# Mutating a nanobody against a DUF7661 protein

The target is a DUF7661 domain-containing protein from Oxalobacteraceae.

Target sequence: MNTLRFKVFGRLVAISGKPGAWQAFYPGSDGTRRPAGFVIPADITEDGLAEYLADLFHEDATPRRNTVELLVSGGRTS

Starting nanobody, numbered sequentially along its chain: QVQLVESGGALVQPGGSLRLSCAASGFTFEEIADRWYRQAPGKEREWVAGIRISNGRTSYEDSVKGRFTISRDDARNTVYLQMNSLKPEDTAVYYCAKLTEVSPGLLKNYWGQGTQVTVSS

Folding the sequences together gives this model.
């Protein structure tokens, strides 16, 4: 199952599944993950996840933590 | 270059009203939402109210519901916060923020410099 990873105002959120069956997790530093406990509406598409997360976590936004970013797995140039 | 400029902060008595404005300019990326935050001395910045730009949907922090109203003038790209029944606890620097999508999968907030609201007898 493909997992999309986001950094949401400094918080790591992993989302697995597809529209209608999204599941959200908080990844641990040791590779474990725990369910995030929020429900993503069935009509949110993959392209809409970042905006949905930005809305859900808007209270976490500060000048230092001011972005929602889809993280690119494995896409390093180093 | 992007700019957000808050204005309208003042000293008011408890029970008074005040209207804040935040004028935006220079934005070329898709604009998603406007939000107001506030920061009292010694406290962390906290969210107050938000409005989704595409559909006008609003939301409020519990302590301001029924007292504050967020709105937009789309033609002027300006967001407002109407604050009624002000309490000393509303004393803070108020900041506007604009959420934009700067590239696919990357959303960024831009922040104004803040305007001081003081509620004191």
């Amino acid at each position: 199952m493909n997992t999309l990873r986001f950094k949401v105002f400094g918080r790591l959120v992993a989302i697995s599944g597809k529209p209608g069956a999204w599941q959200a997790f908080y990844p641990g530093s040791d590779g474990t993950r725990r369910p995030a406990g929020f429900v993503i509406p069935a009509d949110i598409t993959e392209d809409g996840l970042a905006e949905y997360l930005a809305d859900l976590f808007h209270e976490d936004a500060t000048p230092r933590r001011n972005t929602v970013e889809l993280l690119v797995s494995g896409g390093r140039t180093s | 270059q992007v700019q957000l400029v808050e204005s309208g902060g003042a000293l008011v008595q408890p029970g008074g009203s005040l209207r804040l404005s935040c004028a935006a300019s220079g934005f070329t990326f898709e604009e998603i939402a406007d939000r107001w935050y506030r920061q009292a001395p010694g406290k962390e910045r906290e969210w107050v109210a938000g409005i989704r730009i595409s559909n006008g949907r609003t939301s409020y922090e519990d302590s301001v519901k029924g007292r504050f109203t967020i709105s937009r003038d789309d033609a002027r790209n300006t967001v407002y916060l109407q604050m009624n029944s002000l309490k000393p606890e509303d004393t803070a620097v108020y900041y506007c923020a604009k959420l934009t999508e700067v590239s696919p999968g990357l959303l960024k907030n831009y922040w104004g410099q803040g305007t001081q609201v003081t509620v004191s007898s």

Nothing here is measured in a lab: every structure and every effect is a computer prediction.

## Variant 1: p.Ile32Leu + p.Asn109Thr

Estimate whether p.Ile32Leu + p.Asn109Thr improves, impairs, or maintains binding.

Result: Likely improves, making this the best design so far. In the binder's CDR1 loop, residue 32 still rests against target Glu51. In CDR3, residue 109 keeps its backbone pairing with target Asn66 but loses another hydrogen bond to it. Binder Arg35 and Leu99 now reach target Ala54, and binder Lys108 meets target Asn66. This suggests closer seating, though neither mutation can be credited alone.

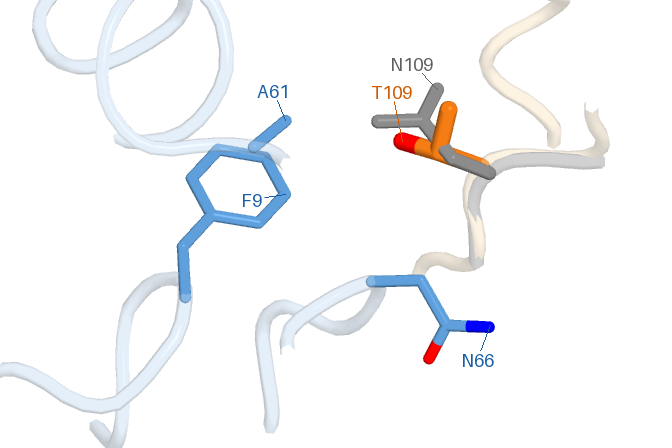
Binder p.Asn109Thr beside target Phe9, Ala61 and Asn66, with the old side chain gray, the new one orange and target residues blue. Here and below, any dashes link polar atoms that lie close in one sampled model; the text goes by what most predictions agree on, which may be fewer bonds.

## Variant 2: p.Glu101Met

Suppose someone swaps in p.Glu101Met. Would that be an upgrade for binding?

Result: Yes, a predicted upgrade, and it is carried forward. Glu101, in the binder's CDR3, has no stable contact, and methionine only grazes target Glu51. The benefit may come from removing a negative charge near an acidic helix.

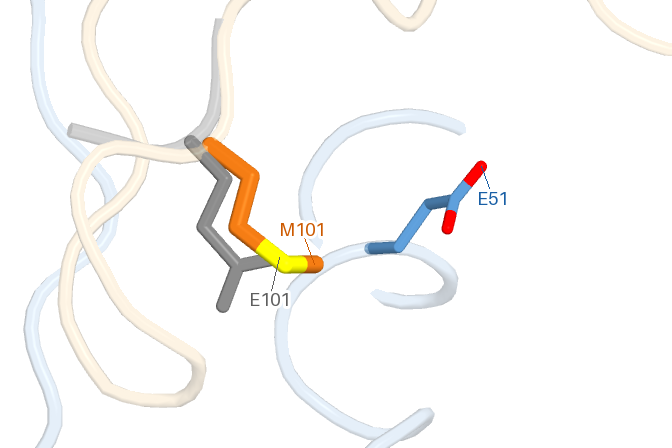
Binder p.Glu101Met beside target Glu51.

## Variant 3: p.Ser54Lys + p.Pro104Val

Would p.Ser54Lys + p.Pro104Val hurt how this binder sticks to the target?

Result: No, likely no real effect, and neither is kept. Binder residue 54, in CDR2, makes no lasting contact either way. In CDR3, Pro104 brushes target Asp47 and Ala50, and valine only Asp47. Both positions appear peripheral.

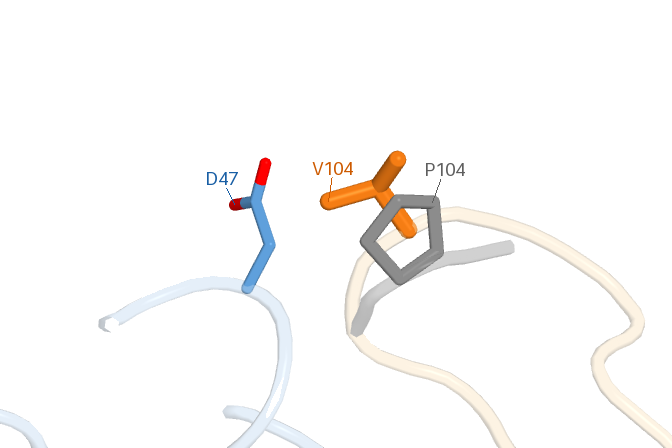
Binder p.Pro104Val beside target Asp47.

## Variant 4: p.Pro104Val + p.Thr109Asn

Classify the effect of p.Pro104Val + p.Thr109Asn on binding as increased, decreased, or unchanged.

Result: Unchanged in the prediction, so the best design so far stands. Binder Val104 again just skims target Asp47. Restoring Asn109 preserves both the packing and the backbone hydrogen bond with target Asn66, a bond that needs no particular side chain.

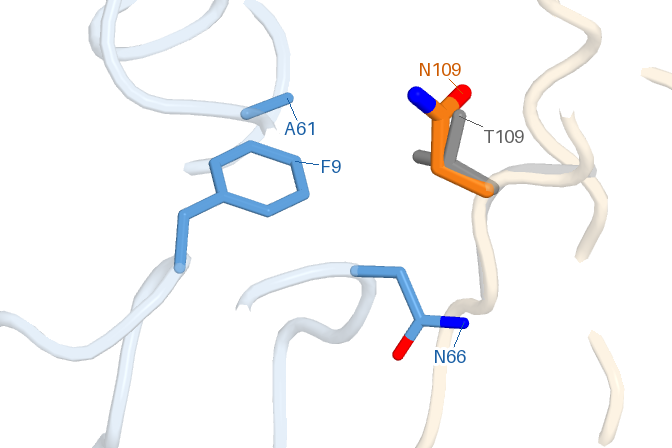
Binder p.Thr109Asn with target Phe9, Ala61 and Asn66.

## Variant 5: p.Arg52Lys + p.Leu107His

Estimate whether p.Arg52Lys + p.Leu107His improves, impairs, or maintains binding.

Result: Likely impairs, severely, and both are dropped. Binder Arg52, in CDR2, forms salt bridges with target Glu51 and Asp55, which lysine loses despite having the same charge. In CDR3, His107 keeps leucine's backbone bond to target Val68 and its packing on Ala50, but lets go of Glu51. Binder Leu32, Arg35 and Trp47 also lose packing along the target helix. Either mutation could be responsible.

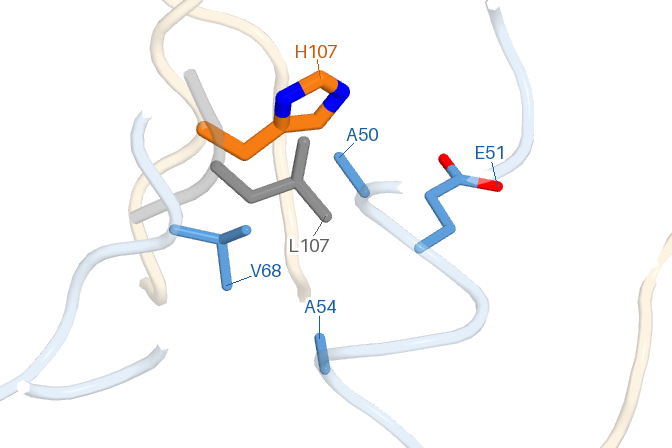
Binder p.Leu107His among target Ala50, Glu51, Ala54 and Val68.

## Variant 6: p.Leu106Glu + p.Leu107His

Suppose someone swaps in p.Leu106Glu + p.Leu107His. Would that be an upgrade?

Result: No, a large predicted downgrade, and neither is kept. Binder Leu106 lies across Thr67 and Glu69 of a target strand, while Leu107 reaches the helix. The variant cannot be placed reliably, so its contacts are unknown. Repulsion from target Glu69 and the loss of nonpolar packing are both plausible causes.

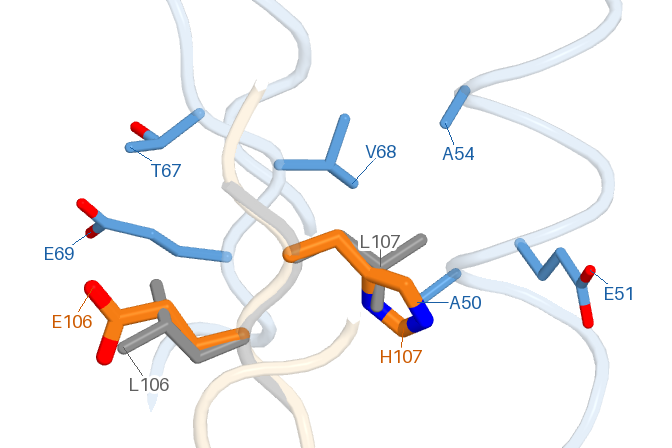
Binder p.Leu106Glu + p.Leu107His with target Ala50, Glu51, Ala54, Thr67, Val68 and Glu69.

## Variant 7: p.Leu32Tyr + p.Met101Leu

Would p.Leu32Tyr + p.Met101Leu hurt how this binder sticks?

Result: Yes, it's predicted to hurt, so the binder keeps Leu32 and Met101. Tyrosine leans on target Glu51 as leucine does, while residue 101 loses its faint touch there. The bulkier ring may fit less well, but these small contact changes don't clearly explain the decline.

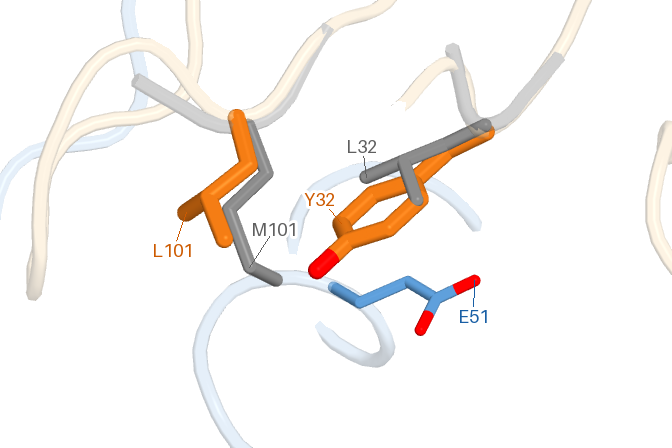
Binder p.Leu32Tyr + p.Met101Leu around target Glu51.

## Variant 8: p.Leu32Ile + p.Thr109Ala

Is binding increased, decreased, or unchanged by p.Leu32Ile + p.Thr109Ala?

Result: Unchanged, as modelled, and neither is adopted. Binder Ile32 still meets target Glu51, and even the small Ala109 retains the backbone bond and packing with target Asn66. Binder Pro104 settles against target Asp47 without evident benefit. Both mutations from variant 1 have now been replaced without loss, leaving the source of that gain uncertain.

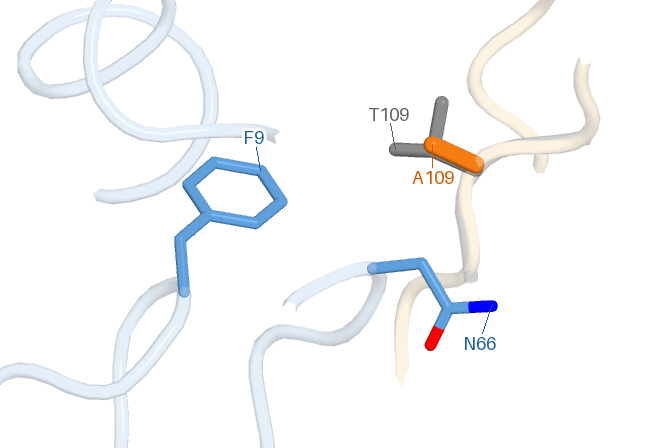
Binder p.Thr109Ala with target Phe9 and Asn66.

## Variant 9: p.Leu32Phe + p.Leu107Arg

Estimate whether p.Leu32Phe + p.Leu107Arg improves, impairs, or maintains binding.

Result: Likely impairs, by a wide margin, and both are discarded. The two binder leucines press on target Glu51, but the variant yields no trustworthy arrangement to compare. Arginine might seem a natural partner for glutamate, yet position 107 also faces target Ala50, where a long, charged side chain may fit poorly. Phenylalanine could contribute too.

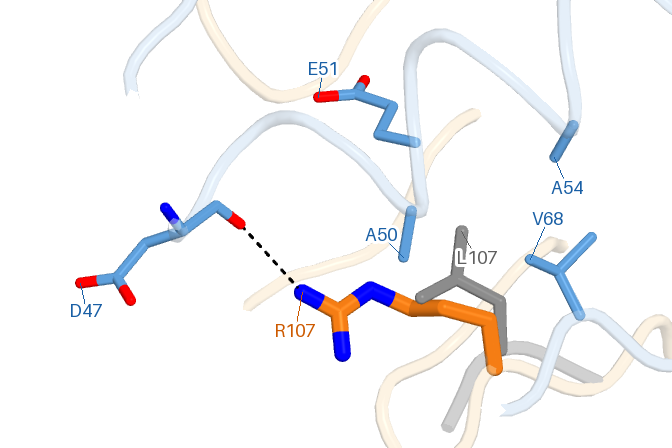
Binder p.Leu107Arg with target Asp47, Ala50, Glu51, Ala54 and Val68.

## Variant 10: p.Gly56Asp + p.Thr100Val + p.Gly105Leu + p.Thr109Leu

Suppose someone swaps in p.Gly56Asp + p.Thr100Val + p.Gly105Leu + p.Thr109Leu. Would that be an upgrade?

Result: Yes, a predicted upgrade, and all four enter the best design so far. In the binder's CDR3, Gly105 offers only a backbone hydrogen bond to target Leu70. Leucine keeps it and adds nonpolar packing on target Leu70 and Val72.

Binder residues 56 and 100 make no stable contact before or after, and 109 holds target Asn66 as before. Binder Leu107 gains packing on target Val68, while binder Trp47 leaves target Glu59. Leu105 is the most plausible contributor, but no variant isolates it.

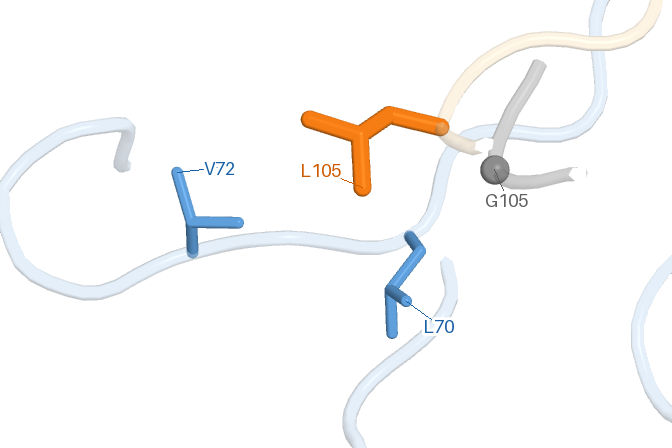
Binder p.Gly105Leu beside target Leu70 and Val72.

## Variant 11: p.Leu32Glu + p.Arg35Thr

Would p.Leu32Glu + p.Arg35Thr hurt how this binder sticks?

Result: Yes, it's predicted to hurt, and neither CDR1 mutation stays. Binder Glu32 puts a negative charge beside target Glu51, probably repelling it. Binder Arg35 hydrogen-bonds to the backbone of target Ala54 and lies against His58, whereas the shorter threonine does neither. New contacts elsewhere, including a salt bridge from binder Arg52 to target Glu51, apparently cannot compensate.

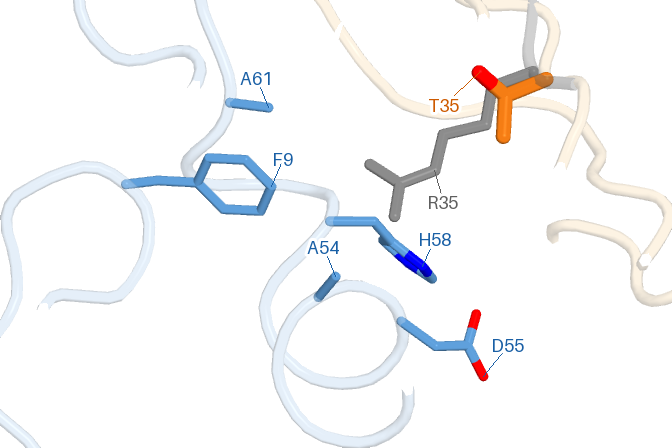
Binder p.Arg35Thr with target Phe9, Ala54, Asp55, His58 and Ala61.

## Variant 12: p.Leu32Tyr + p.Arg35Gln

Classify the effect of p.Leu32Tyr + p.Arg35Gln on binding as increased, decreased, or unchanged.

Result: Decreased in the prediction, so both are set aside. Binder Tyr32 maintains contact with target Glu51, but Gln35 loses the bond to target Ala54 and only grazes His58. Binder Leu107 also loses its packing on target Val68. Glutamine may lack arginine's reach, although Tyr32 appears in an earlier decline too.

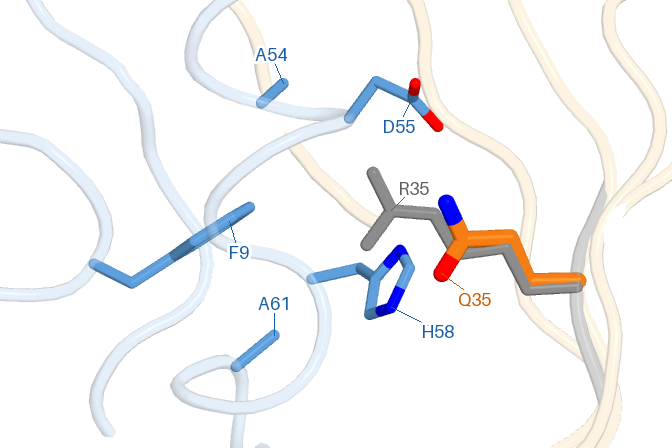
Binder p.Arg35Gln with target Phe9, Ala54, Asp55, His58 and Ala61.

## Variant 13: p.Arg35Leu + p.Leu99Val + p.Leu106Tyr + p.Leu107Asp

Estimate whether p.Arg35Leu + p.Leu99Val + p.Leu106Tyr + p.Leu107Asp improves, impairs, or maintains binding.

Result: Likely impairs, greatly, and none is kept. All four original residues touch the target's helix or strand, and no dependable complex emerges without them. Leucine cannot make arginine's side-chain hydrogen bond, and aspartate would bring negative charge toward target Glu51, but the individual effects cannot be separated.

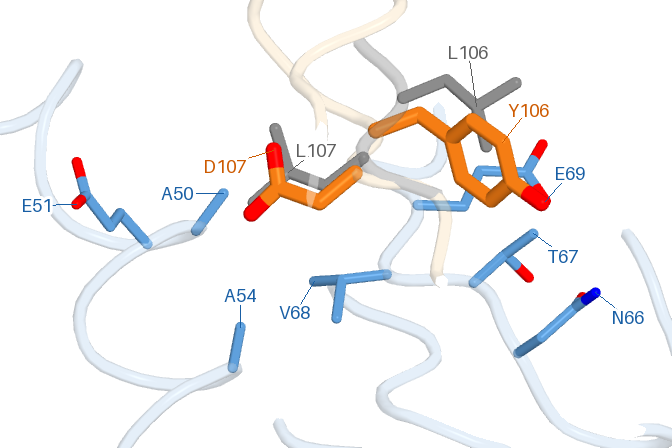
Binder p.Leu106Tyr + p.Leu107Asp, laid onto the earlier design's pose, near target Ala50, Glu51, Ala54 and Asn66 through Glu69.

## Variant 14: p.Arg52His + p.Leu105Asn + p.Leu107Val + p.Leu109Glu

Suppose someone swaps in p.Arg52His + p.Leu105Asn + p.Leu107Val + p.Leu109Glu. Would that be an upgrade?

Result: No, it's predicted to be more of a wash, and none is adopted. Binder residues 105, 107 and 109 keep their backbone bonds to target Leu70, Val68 and Asn66. Val107 stays on target Ala50, trading its packing on Glu51 and Val68 for Ala54. Binder Asn105 loses target Val72, and Glu109 exchanges packing for another hydrogen bond.

Binder Arg52 by now only skims the target, whereas His52 hydrogen-bonds to target Asp55. Binder Trp47, Met101 and Pro104 add contacts too, so gains and losses may cancel.

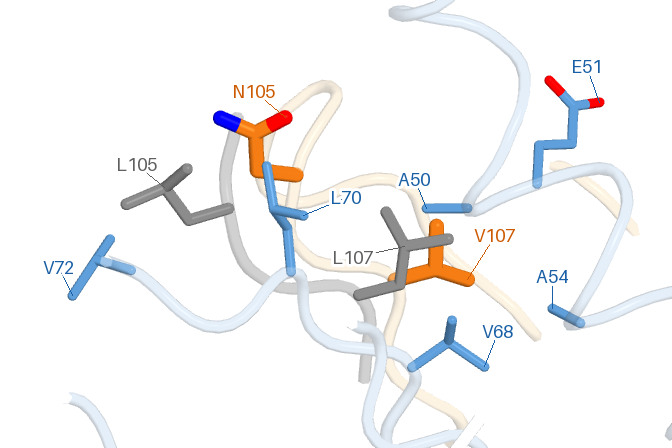
Binder p.Leu105Asn + p.Leu107Val with target Ala50, Glu51, Ala54, Val68, Leu70 and Val72.

## Variant 15: p.Leu99Tyr

Would p.Leu99Tyr hurt how this binder sticks?

Result: Yes, it's predicted to hurt badly, so Leu99 stays in CDR3. Both side chains sit against target Ala54. With tyrosine, however, the binder's framework Trp111 loses its contact with target Ala61 and its hydrogen bond to Thr62, and binder Leu107 loses packing on target Val68. Although binder Trp47 regains target Glu59, the larger ring probably wedges the surfaces out of alignment.

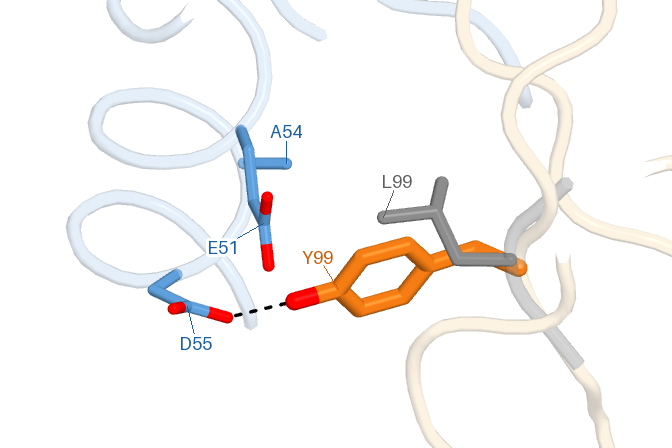
Binder p.Leu99Tyr beside target Glu51, Ala54 and Asp55.

## Variant 16: p.Leu107Ile

Is binding increased, decreased, or unchanged by p.Leu107Ile?

Result: Unchanged, as computed, and leucine remains. Isoleucine keeps the backbone bond to target Val68 and the contacts with Ala50 and Glu51, while its remaining packing shifts from Val68 to Ala54. A nonpolar side chain of the same size seems to serve equally well.

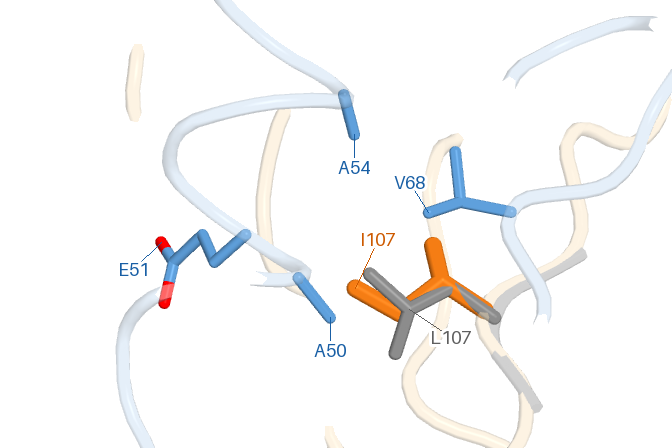
Binder p.Leu107Ile among target Ala50, Glu51, Ala54 and Val68.

## Variant 17: p.Leu106Val

Estimate whether p.Leu106Val improves, impairs, or maintains binding.

Result: Likely maintains, and the best design so far stands. Valine covers target Thr67 and Glu69 just as leucine does, suggesting that a smaller branched side chain is enough on this face of the strand.

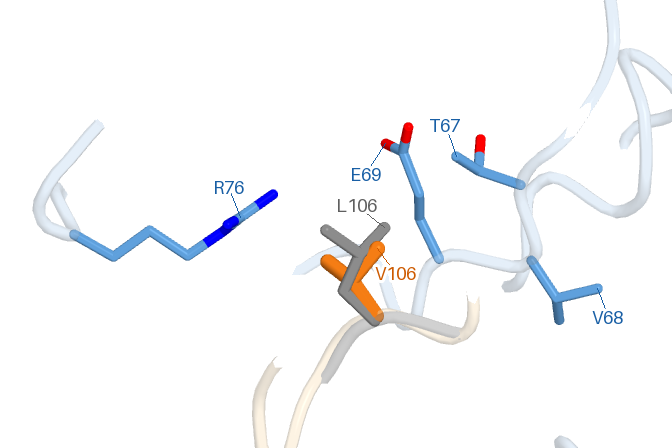
Binder p.Leu106Val with target Thr67, Val68, Glu69 and Arg76.

## Variant 18: p.Leu107Phe + p.Lys108Gly

Suppose someone swaps in p.Leu107Phe + p.Lys108Gly. Would that be an upgrade?

Result: No, a steep predicted downgrade, and neither is kept. Binder Leu107 nestles between the target's helix and strand, and Lys108 rests on target Thr67. The variant's placement is too uncertain to read contacts from. Phenylalanine may be too bulky, while glycine removes a contacting side chain and may loosen CDR3.

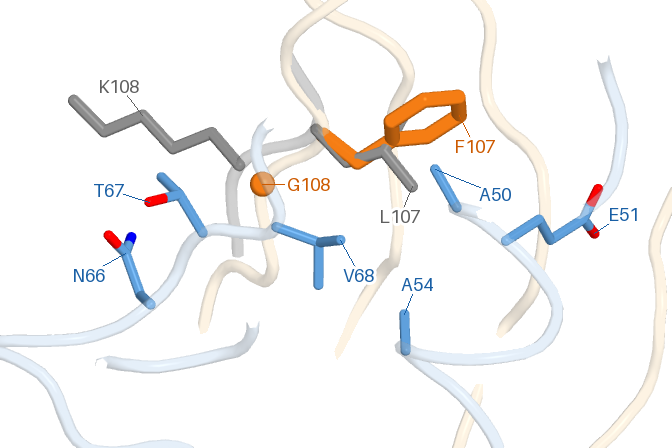
Binder p.Leu107Phe + p.Lys108Gly with target Ala50, Glu51, Ala54, Asn66, Thr67 and Val68.

## Variant 19: p.Leu32Gly + p.Arg35Lys

Would p.Leu32Gly + p.Arg35Lys hurt how this binder sticks?

Result: Yes, it's predicted to hurt a great deal, and both are dropped. Binder Gly32 hardly reaches target Glu51. Lys35 loses the bond to target Ala54 and merely brushes Asp55 and His58, so positive charge alone seems insufficient. Binder Leu107 also loses packing on target Val68, and binder Trp111 its bond to target Thr62.

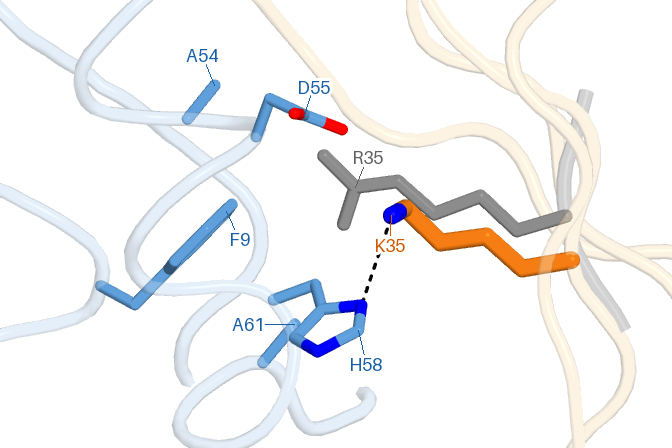
Binder p.Arg35Lys with target Phe9, Ala54, Asp55, His58 and Ala61.

## The resulting design

The best design overall is variant 10, which carries p.Ile32Leu + p.Gly56Asp + p.Thr100Val + p.Glu101Met + p.Gly105Leu + p.Asn109Leu relative to the start. It is predicted to bind far better than the starting nanobody, and its interface is modelled with confidence.

Final sequence: QVQLVESGGALVQPGGSLRLSCAASGFTFEELADRWYRQAPGKEREWVAGIRISNDRTSYEDSVKGRFTISRDDARNTVYLQMNSLKPEDTAVYYCAKLVMVSPLLLKLYWGQGTQVTVSS

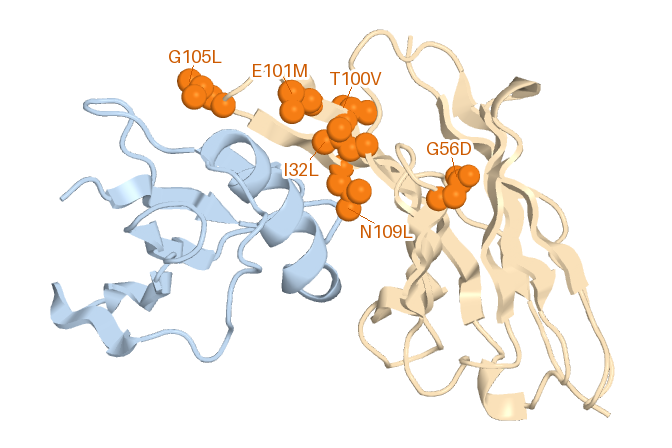
The whole final complex, with the target pale blue, the binder pale orange and side chains that differ from the start as orange spheres.

## What this target wants from a binder

The predictions favor a CDR3 that runs alongside the target strand, with binder residues 105, 107 and 109 bonded backbone to backbone with target Leu70, Val68 and Asn66. Position 107 suits a compact, branched, nonpolar side chain: leucine, isoleucine or probably valine. Position 106 accepts leucine or valine, and 109 tolerates many side chains. Leucine at 105 adds packing, though it may not be essential.

Against the target helix, they favor binder Leu99 on target Ala54, arginine at 35 to reach target Ala54 and His58, and leucine or isoleucine at 32. Methionine is preferred to glutamate at 101. The binder's framework residues Tyr37, Arg45, Trp47 and Trp111, never mutated here, complete the interface around target His58 through Pro63.

The clearest thing to avoid is tyrosine at binder position 99, which alone causes a large predicted loss. Every variant with a ring or a charge at 107, a replacement for Arg35, or an aromatic residue, glutamate or glycine at 32 is also predicted to bind worse. Those mutations always come with others, so each one's share is less certain.